# Fitting a minibinder to ribosomal RNA large subunit methyltransferase H

A phenylalanine in a loop marks this site on ribosomal RNA large subunit methyltransferase H from Bacillota. Nearby helices add tyrosines, aliphatic side chains and charged groups.

Target sequence: MNITIISVGKIKEKYLRDAVNYYTQRLSKCSSLQIIELPDEKTPDNASLKDEIKIKEKEGSNILRNIKADMYVIALDLKGVMLSSKELSNYINKLQINGNNNLSFIIGGSLGLSSEVLKRADYSLCFSKMTFPHQLFKVILLEQICRNFRASN

The starting minibinder has 63 residues and meets the site with two helices.

Starting sequence: SRRARERGVSADIAAALDRILELSVEIFKAKLRNSPDSRAERARLRAEYDREIERLRRIIESL

In silico complex, binder last:
């Protein structure tokens, strides 16, 4: 199975970068993994709704250029489905059994994902409805994927 | 052995992440209730979340 993670924004905390590297090394042993880290757009503190939409559209265009037509696209989104670890594992396994061998996971910037990215997505997943640091979700996602492939062995 | 230590560290990271996710869900549920009791519960849960983030950081730094 080929897995591509497309994320917007730079991980600032060293320990989060180290965790990403840790799981990337472990996943590379049992799957084809690609991580694409895209630059975020600067968001002014007093940004209007219109400004936020424009920022998300710019980030979204960059995301879409990195999605291939044959990818099954899972967007991380506040309005997505909240799944347990077991439910997520079952979902990924069903995709693989059904012949979806090219998965992509999309993690937006601090403002979330544009409507065009969400329209392209085949499924939307939510880890948390809270405004916690979204870069932690990259570590959580990698751990969940790593857990899934160990259980499948 | 090295393999036993690596499995222990990986399990510790996974447990911390699972707890962080669980706390985020409980904080969200408390926010929806929006009562004086839920505000106190949210504060307690946020403190526990911060402790789990710090614990996660220490585990990863020990790698």
């Amino acid at each position: 199975m080929n897995i591509t993670i497309i994320s917007v924004g730079k991980i600032k905390e060293k320990y989060l970068r180290d965790a990403v590297n840790y799981y990337t090394q472990r996943l590379s042993k049992c799957s084809s993994l690609q991580i694409i880290e895209l630059p975020d757009e600067k968001t002014p503190d007093n940004a209007s709704l219109k400004d936020e939409i424009k920022i998300k559209e710019k980030e979204g265009s960059n995301i879409l250029r990195n999605i291939k037509a044959d990818m099954y696209v899972i967007a991380l989104d506040l309005k997505g489905v909240m799944l347990s670890s077991k439910e997520l594992s079952n979902y990924i396994n069903k995709l693989q059994i059904n012949g979806n061998n090219n998965l992509s996971f999309i993690i937006g910037g601090s403002l979330g994902l544009s409507s065009e990215v969400l329209k392209r997505a085949d499924y939307s997943l939510c880890f948390s409805k809270m405004t916690f640091p979204h870069q932690l979700f990259k570590v959580i996602l990698l751990e969940q994927i790593c857990r899934n492939f160990r259980a499948s062995n | 052995s090295r393999r036993a230590r690596e499995r222990g560290v990986s399990a510790d990271i996974a447990a911390a992440l699972d707890r962080i996710l669980e706390l985020s869900v409980e904080i969200f549920k408390a926010k929806l209730r929006n009562s004086p009791d839920s505000r106190a519960e949210r504060a307690r849960l946020r403190a526990e979340y911060d402790r789990e983030i710090e614990r996660l950081r220490r585990i990863i730094e020990s790698l």

All structures here are predictions, and every change in binding is a model's assessment of them rather than a measurement. Each mutant is made from, and compared with, the current lead, which at first is the starting design.

## Leucine 21 to glutamate, isoleucine 60 to phenylalanine

Problem. Binder Leu21, in the first helix, rests against target Phe127 and Ile140. Binder Ile60, in the second, meets target Tyr15, Asp18 and Ala19. What follows from replacing both?

Solution. The mutant ranks lower and is set aside. No reliable pose emerges. A charge in a nonpolar patch or an oversized ring could be responsible.

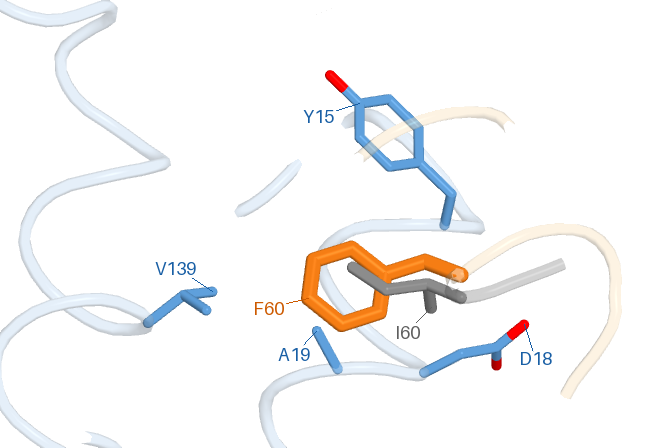
Isoleucine 60 to phenylalanine near target Tyr15, Asp18 and Ala19, with the old side chain gray, the new orange and target residues blue. The close-ups each come from a single predicted structure, whose polar contacts are dashed; the text counts only contacts that most of the models share.

## Serine 24 to aspartate

Problem. Ser24, in the binder's first helix, hydrogen bonds to target Ser128 and touches Phe132 in the same loop. How does a carboxylate compare?

Solution. It is predicted to strengthen binding, and this mutant becomes the current lead. Asp24 keeps the hydrogen bond and lies against target Ser128, Met130 and Phe132, though binder Ala14 and Leu21 lose some packing. A charged acceptor may suit Ser128 better.

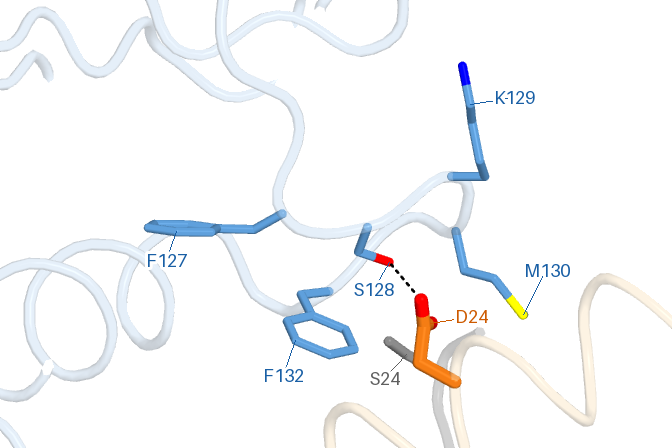
Serine 24 to aspartate beside target Ser128, Met130 and Phe132.

## Isoleucine 60 to leucine

Problem. Binder Ile60 now touches target Tyr15 and Ala19. Does moving its branch point matter?

Solution. The modelled interface deteriorates, so isoleucine stays. Leucine touches the same residues, and binder Glu6 gains a salt bridge to target Arg26. These contacts do not explain the decline.

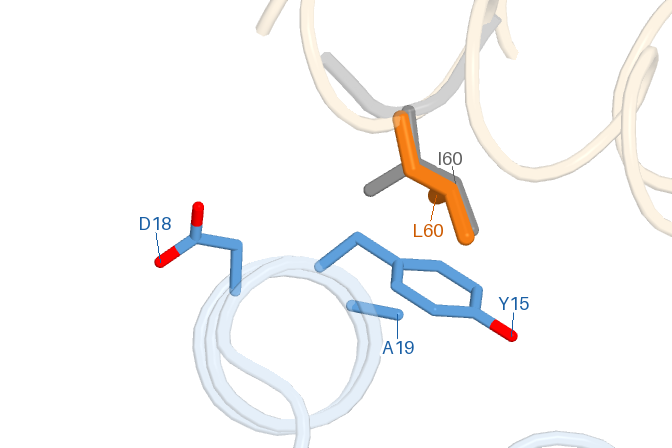
Isoleucine 60 to leucine with target Tyr15, Asp18 and Ala19.

## Glutamate 6 to leucine

Problem. Glu6, early in the binder's first helix, makes a backbone hydrogen bond to target Tyr22. What does a nonpolar side chain do here?

Solution. Predicted binding is essentially unchanged, and the current lead stands. Leu6 only grazes Tyr22, suggesting a peripheral position.

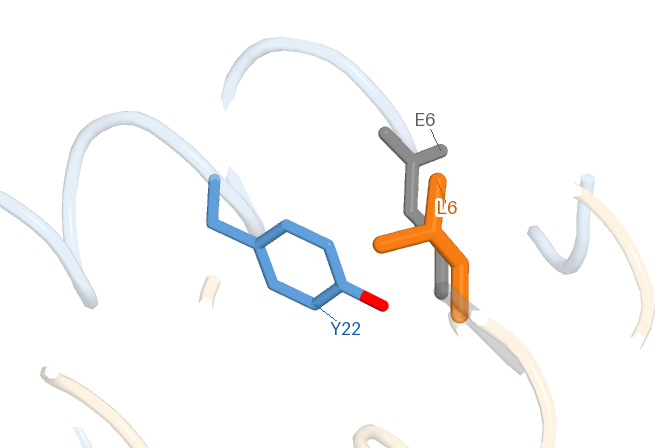
Glutamate 6 to leucine beside target Tyr22.

## Aspartate 24 to tryptophan

Problem. Binder Asp24 hydrogen bonds to target Ser128 and also contacts its neighbours Met130 and Phe132. How does a broad aromatic surface fare?

Solution. The mutant is a far poorer predicted binder and is dropped. It cannot be placed with confidence, perhaps because the indole crowds the loop and removes the acceptor.

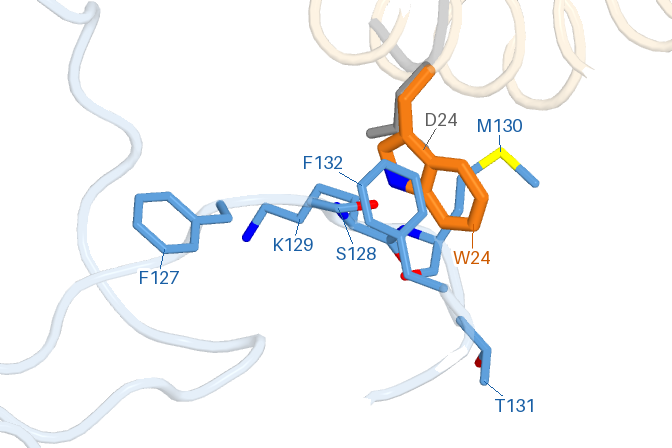
Aspartate 24 to tryptophan, overlaid on the earlier pose, near target Ser128, Met130 and Phe132.

## Phenylalanine 28 to tyrosine

Problem. Phe28, in the binder's first helix, leans on target Lys129. What does adding a hydroxyl do?

Solution. The substitution is predicted to stabilize the complex and joins the current lead. Tyr28 reaches target Met130 as well as Lys129, and this wider coverage may explain the gain. Binder Ala14 regains target Glu143, while binder Asp24 loses Met130.

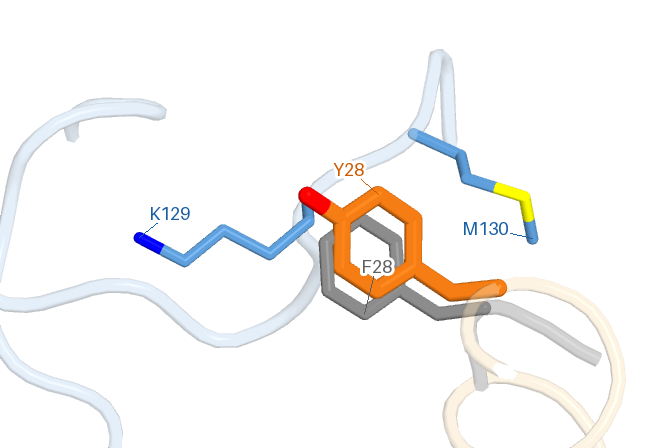
Phenylalanine 28 to tyrosine with target Lys129 and Met130.

## Glutamate 52 to glutamine

Problem. Glu52, in the binder's second helix, has no persistent target partner. Does its charge matter?

Solution. The mutant ranks about level and is not adopted. Gln52 also lacks a partner, which probably explains the tie, although binder Leu56 and Ile60 pick up target Tyr15 and Asp18, respectively.

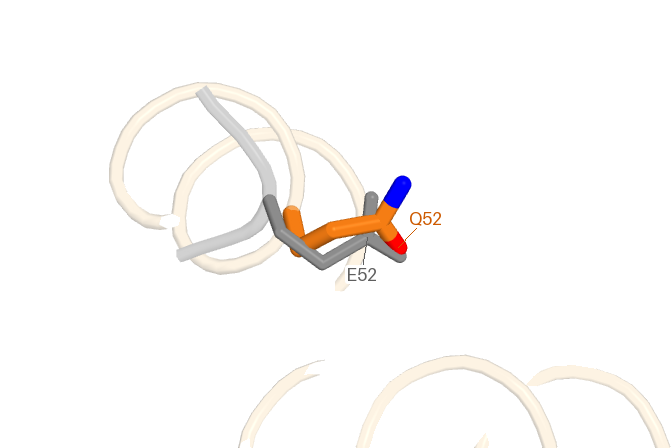
Glutamate 52 to glutamine, with no target residue close enough to draw.

## Alanine 14 to leucine

Problem. Ala14, in the binder's first helix, sits against target Glu143. What happens when it grows?

Solution. Leucine is predicted to weaken binding greatly, so alanine remains. No dependable pose is found. The helix may approach the target too closely to admit this bulk.

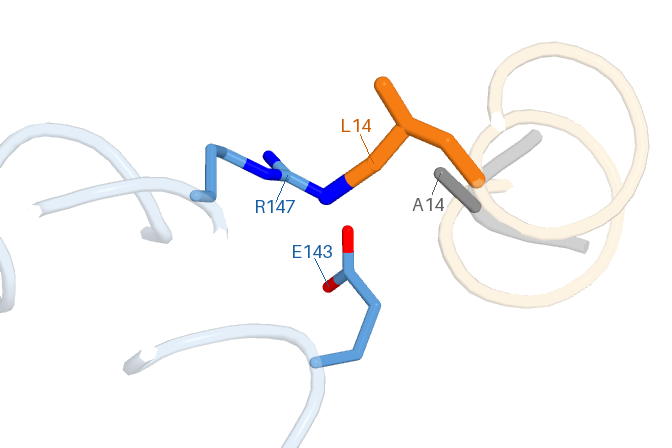
Alanine 14 to leucine near target Glu143 and Arg147.

## Aspartate 24 to arginine

Problem. Binder Asp24 hydrogen bonds to target Ser128 and touches target Phe132. What does a long, positive side chain bring?

Solution. The mutant ranks far lower and is discarded. Arg24 touches both residues but loses the hydrogen bond. Binder Glu6, Ala14 and Ile20 also lose contacts, suggesting a disturbance along the helix.

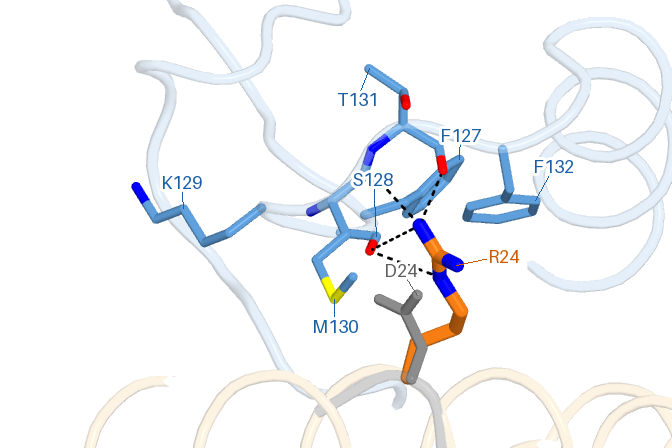
Aspartate 24 to arginine beside target Ser128, Lys129 and Phe132.

## Arginine 57 to leucine

Problem. Arg57, in the binder's second helix, forms a salt bridge with target Glu13 and lies against target Tyr15. How does a purely nonpolar residue compare?

Solution. Leucine is predicted to destabilize the complex severely and is not kept. The pose becomes uncertain, possibly because the charge pair helps locate this helix.

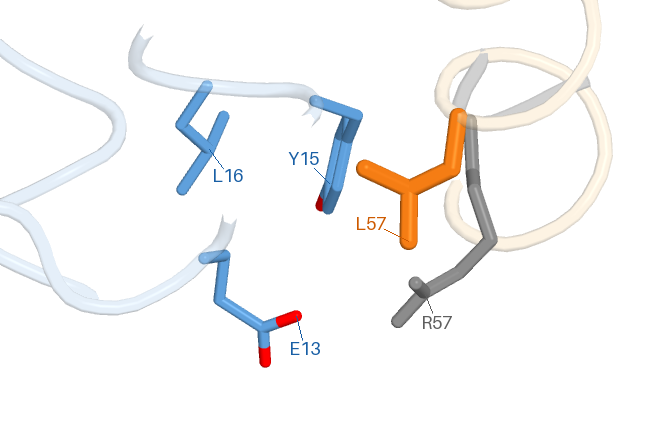
Arginine 57 to leucine, overlaid on the earlier pose, with target Glu13, Tyr15 and Leu16.

## Arginine 57 to methionine

Problem. Methionine is longer and more flexible than leucine. What happens when it takes binder Arg57's place beside target Glu13 and Tyr15?

Solution. This is a much poorer predicted binder, so arginine stays. The pose changes, bringing Met57 against target Ile140. Both replacements suggest that nonpolar packing alone cannot stand in for arginine.

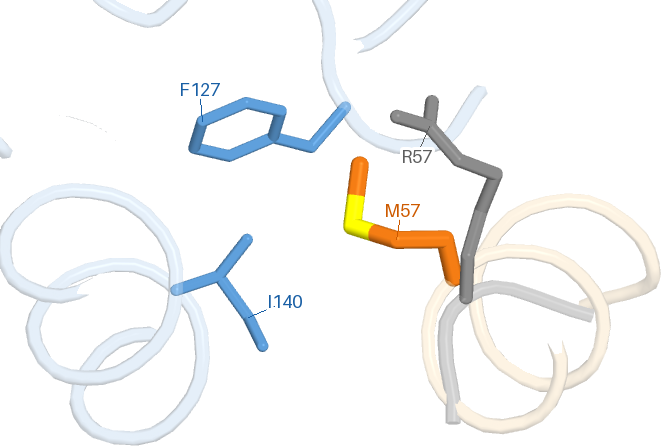
Arginine 57 to methionine, with the old binder overlaid on the new pose, near target Phe127 and Ile140.

## Aspartate 24 to phenylalanine

Problem. Binder Asp24 touches target Phe132 while hydrogen bonding to target Ser128. What comes of pairing ring with ring?

Solution. The modelled interface deteriorates sharply, and aspartate is retained. Phe24 meets Phe132, but the hydrogen bond disappears and binder Ile20 loses its own contact with that ring. All three bulky replacements point toward a short hydrogen bonding residue here.

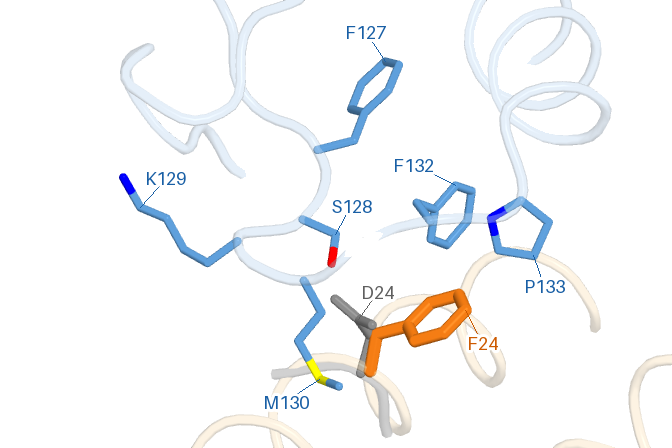
Aspartate 24 to phenylalanine near target Ser128, Phe132 and Pro133.

## Leucine 17 to asparagine

Problem. Leu17, midway along the binder's first helix, nestles against target Ile140 and Glu143. How does a polar residue of similar size fare?

Solution. It is predicted to weaken binding substantially and is rejected. There is no trustworthy pose, plausibly because burying an amide costs hydration while giving up hydrophobic contact.

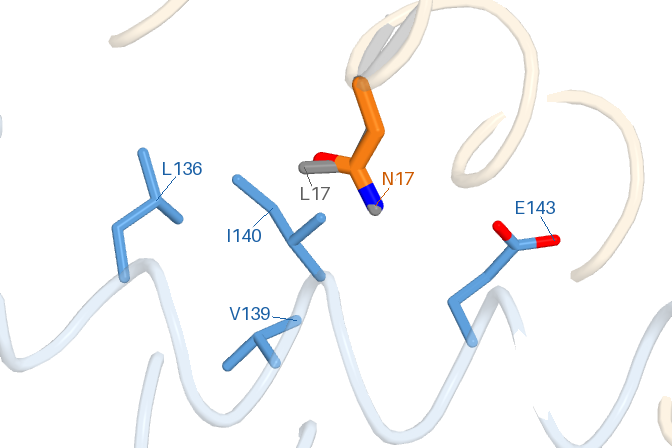
Leucine 17 to asparagine, overlaid on the earlier pose, with target Leu136, Val139, Ile140 and Glu143.

## Glutamate 6 to alanine, aspartate 18 to glutamine

Problem. Binder Glu6 has a backbone hydrogen bond to target Tyr22 and a salt bridge to target Arg26. Binder Asp18 pairs with target Arg147. What does neutralizing both do?

Solution. The mutant ranks far below the current lead, which stands, and has no convincing pose. Since leucine is tolerated at position 6, losing the Arg147 pairing is the likelier cause, though neither substitution is tested alone.

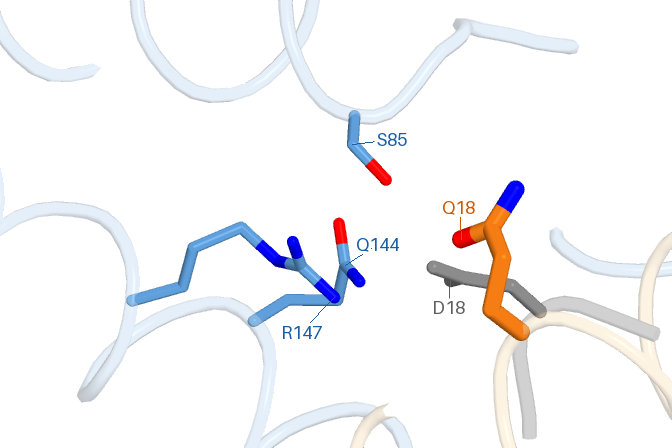
Aspartate 18 to glutamine near target Ser85, Gln144 and Arg147.

## Serine 10 to tyrosine

Problem. Ser10, in the binder's first helix, touches target Tyr22. What is the effect of a large aromatic residue?

Solution. Tyrosine is predicted to destabilize the complex strongly, so serine stays. Tyr10 keeps Tyr22 and adds target Arg26, so the contacts leave the loss unexplained.

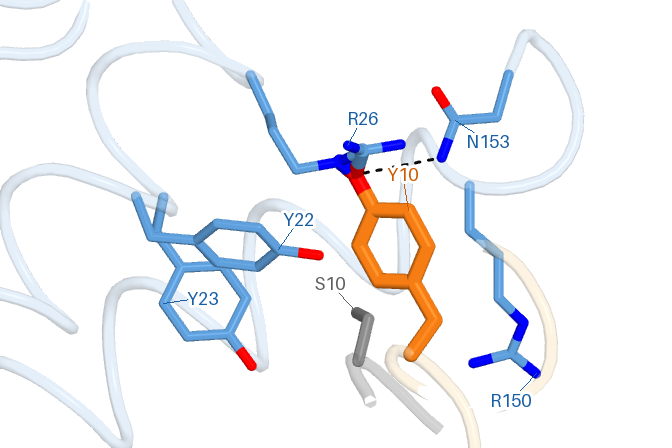
Serine 10 to tyrosine among target Tyr22, Tyr23, Arg26 and Arg150.

## Valine 25 to leucine, isoleucine 60 to valine

Problem. Binder Val25, in the first helix, just brushes target Met82, while binder Ile60 contacts target Tyr15 and Ala19. What if one grows and the other shrinks?

Solution. The modelled interface improves, and both substitutions enter the current lead. Leu25 settles against Met82, and Val60 touches target Tyr15, Asp18 and Ala19. Binder Ser10 gains a hydrogen bond to target Tyr23, while binder Leu17 and Leu56 gain target Val139 and Tyr15, respectively. The helices may seat better, but neither substitution can be credited separately.

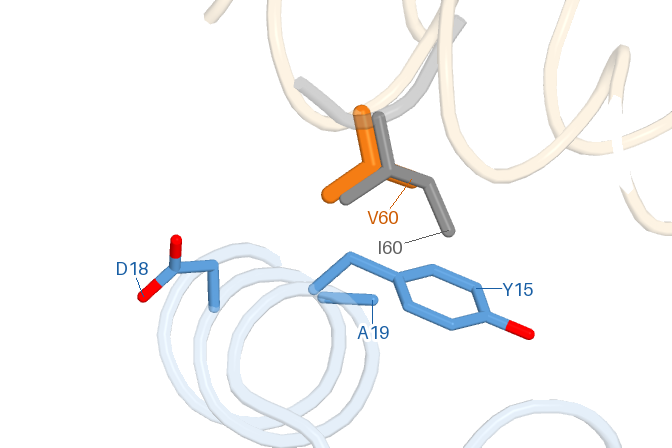
Isoleucine 60 to valine with target Tyr15, Asp18 and Ala19.

## Arginine 46 to glutamine

Problem. Arg46, in the binder's second helix, makes no lasting target contact. What does removing its charge do?

Solution. Predicted binding stays about the same, and the current lead is kept. Gln46 finds no steady partner either, consistent with a position outside the interface.

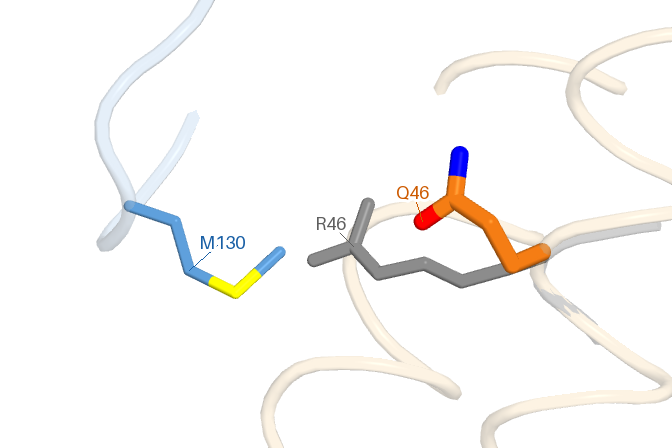
Arginine 46 to glutamine with target Met130.

## Alanine 14 to threonine, leucine 17 to aspartate

Problem. Binder Ala14 touches target Glu143, and binder Leu17 contacts target Val139, Ile140 and Glu143. How does a more polar pair fare?

Solution. The mutant is a far poorer predicted binder and is dropped. Its placement is unresolved. Aspartate would put a charge beside nonpolar residues and an acid, while threonine might crowd Glu143. Either could contribute.

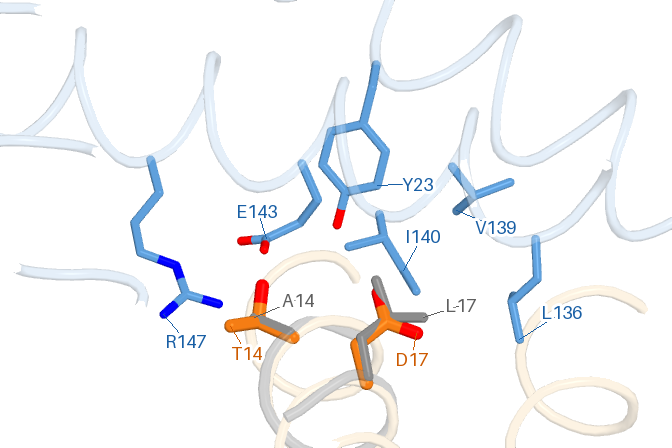
Leucine 17 to aspartate and alanine 14 to threonine, overlaid on the earlier pose, near target Val139, Ile140 and Glu143.

## Glutamate 6 to methionine, leucine 21 to methionine

Problem. Binder Glu6 makes its backbone hydrogen bond to target Tyr22, and binder Leu21 rests on target Ile140. What do two methionines change?

Solution. Together they are predicted to weaken binding greatly, and neither is kept. Both contacts persist, and Met6 adds packing with Tyr22. Binder Asp24 gains packing with target Ser128 and Met130, but binder Ile20 and Ile27 lose target Phe132 and Met130, respectively. Reduced nonpolar coverage of the loop may be the cost, though it cannot be traced to one substitution.

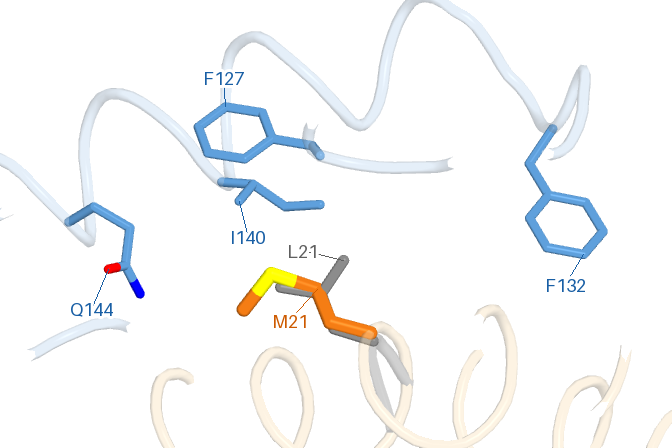
Leucine 21 to methionine among target Phe127, Phe132, Ile140 and Gln144.

## What the target wants from a binder

The best design combines serine 24 to aspartate, valine 25 to leucine, phenylalanine 28 to tyrosine and isoleucine 60 to valine. It ranks far higher than the start, and its interface is predicted with confidence.

Final sequence: SRRARERGVSADIAAALDRILELDLEIYKAKLRNSPDSRAERARLRAEYDREIERLRRIVESL

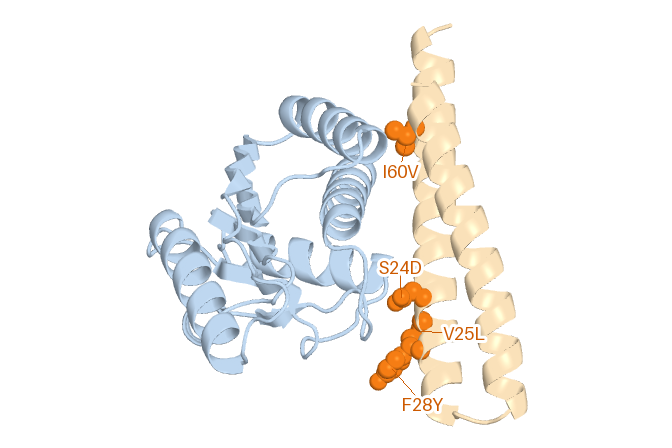
The final complex, with the target pale blue, the binder pale orange and side chains that differ from the start as orange spheres.

The predictions favor a nonpolar stripe on the binder's first helix, with Leu17 and Leu21 against target Ile140. Binder Ile13 extends it to target Tyr22 and Tyr23, and binder Ile20 and Ile27 to target Phe132 and Met130. At the target loop they favor a short acceptor, Asp24, facing Ser128, and Tyr28 across Lys129 and Met130. Binder Leu25 and Val60 are favored as a pair.

They also favor keeping binder positions 10 and 14 small, Arg57 beside target Tyr15, and probably binder Asp18 opposite target Arg147. Binder positions 6, 46 and 52 each tolerate the single substitution tried. The changes to avoid, by these predictions, are bulk at 10, 14 or 24, polarity at 17, a nonpolar replacement at 57 and leucine at 60.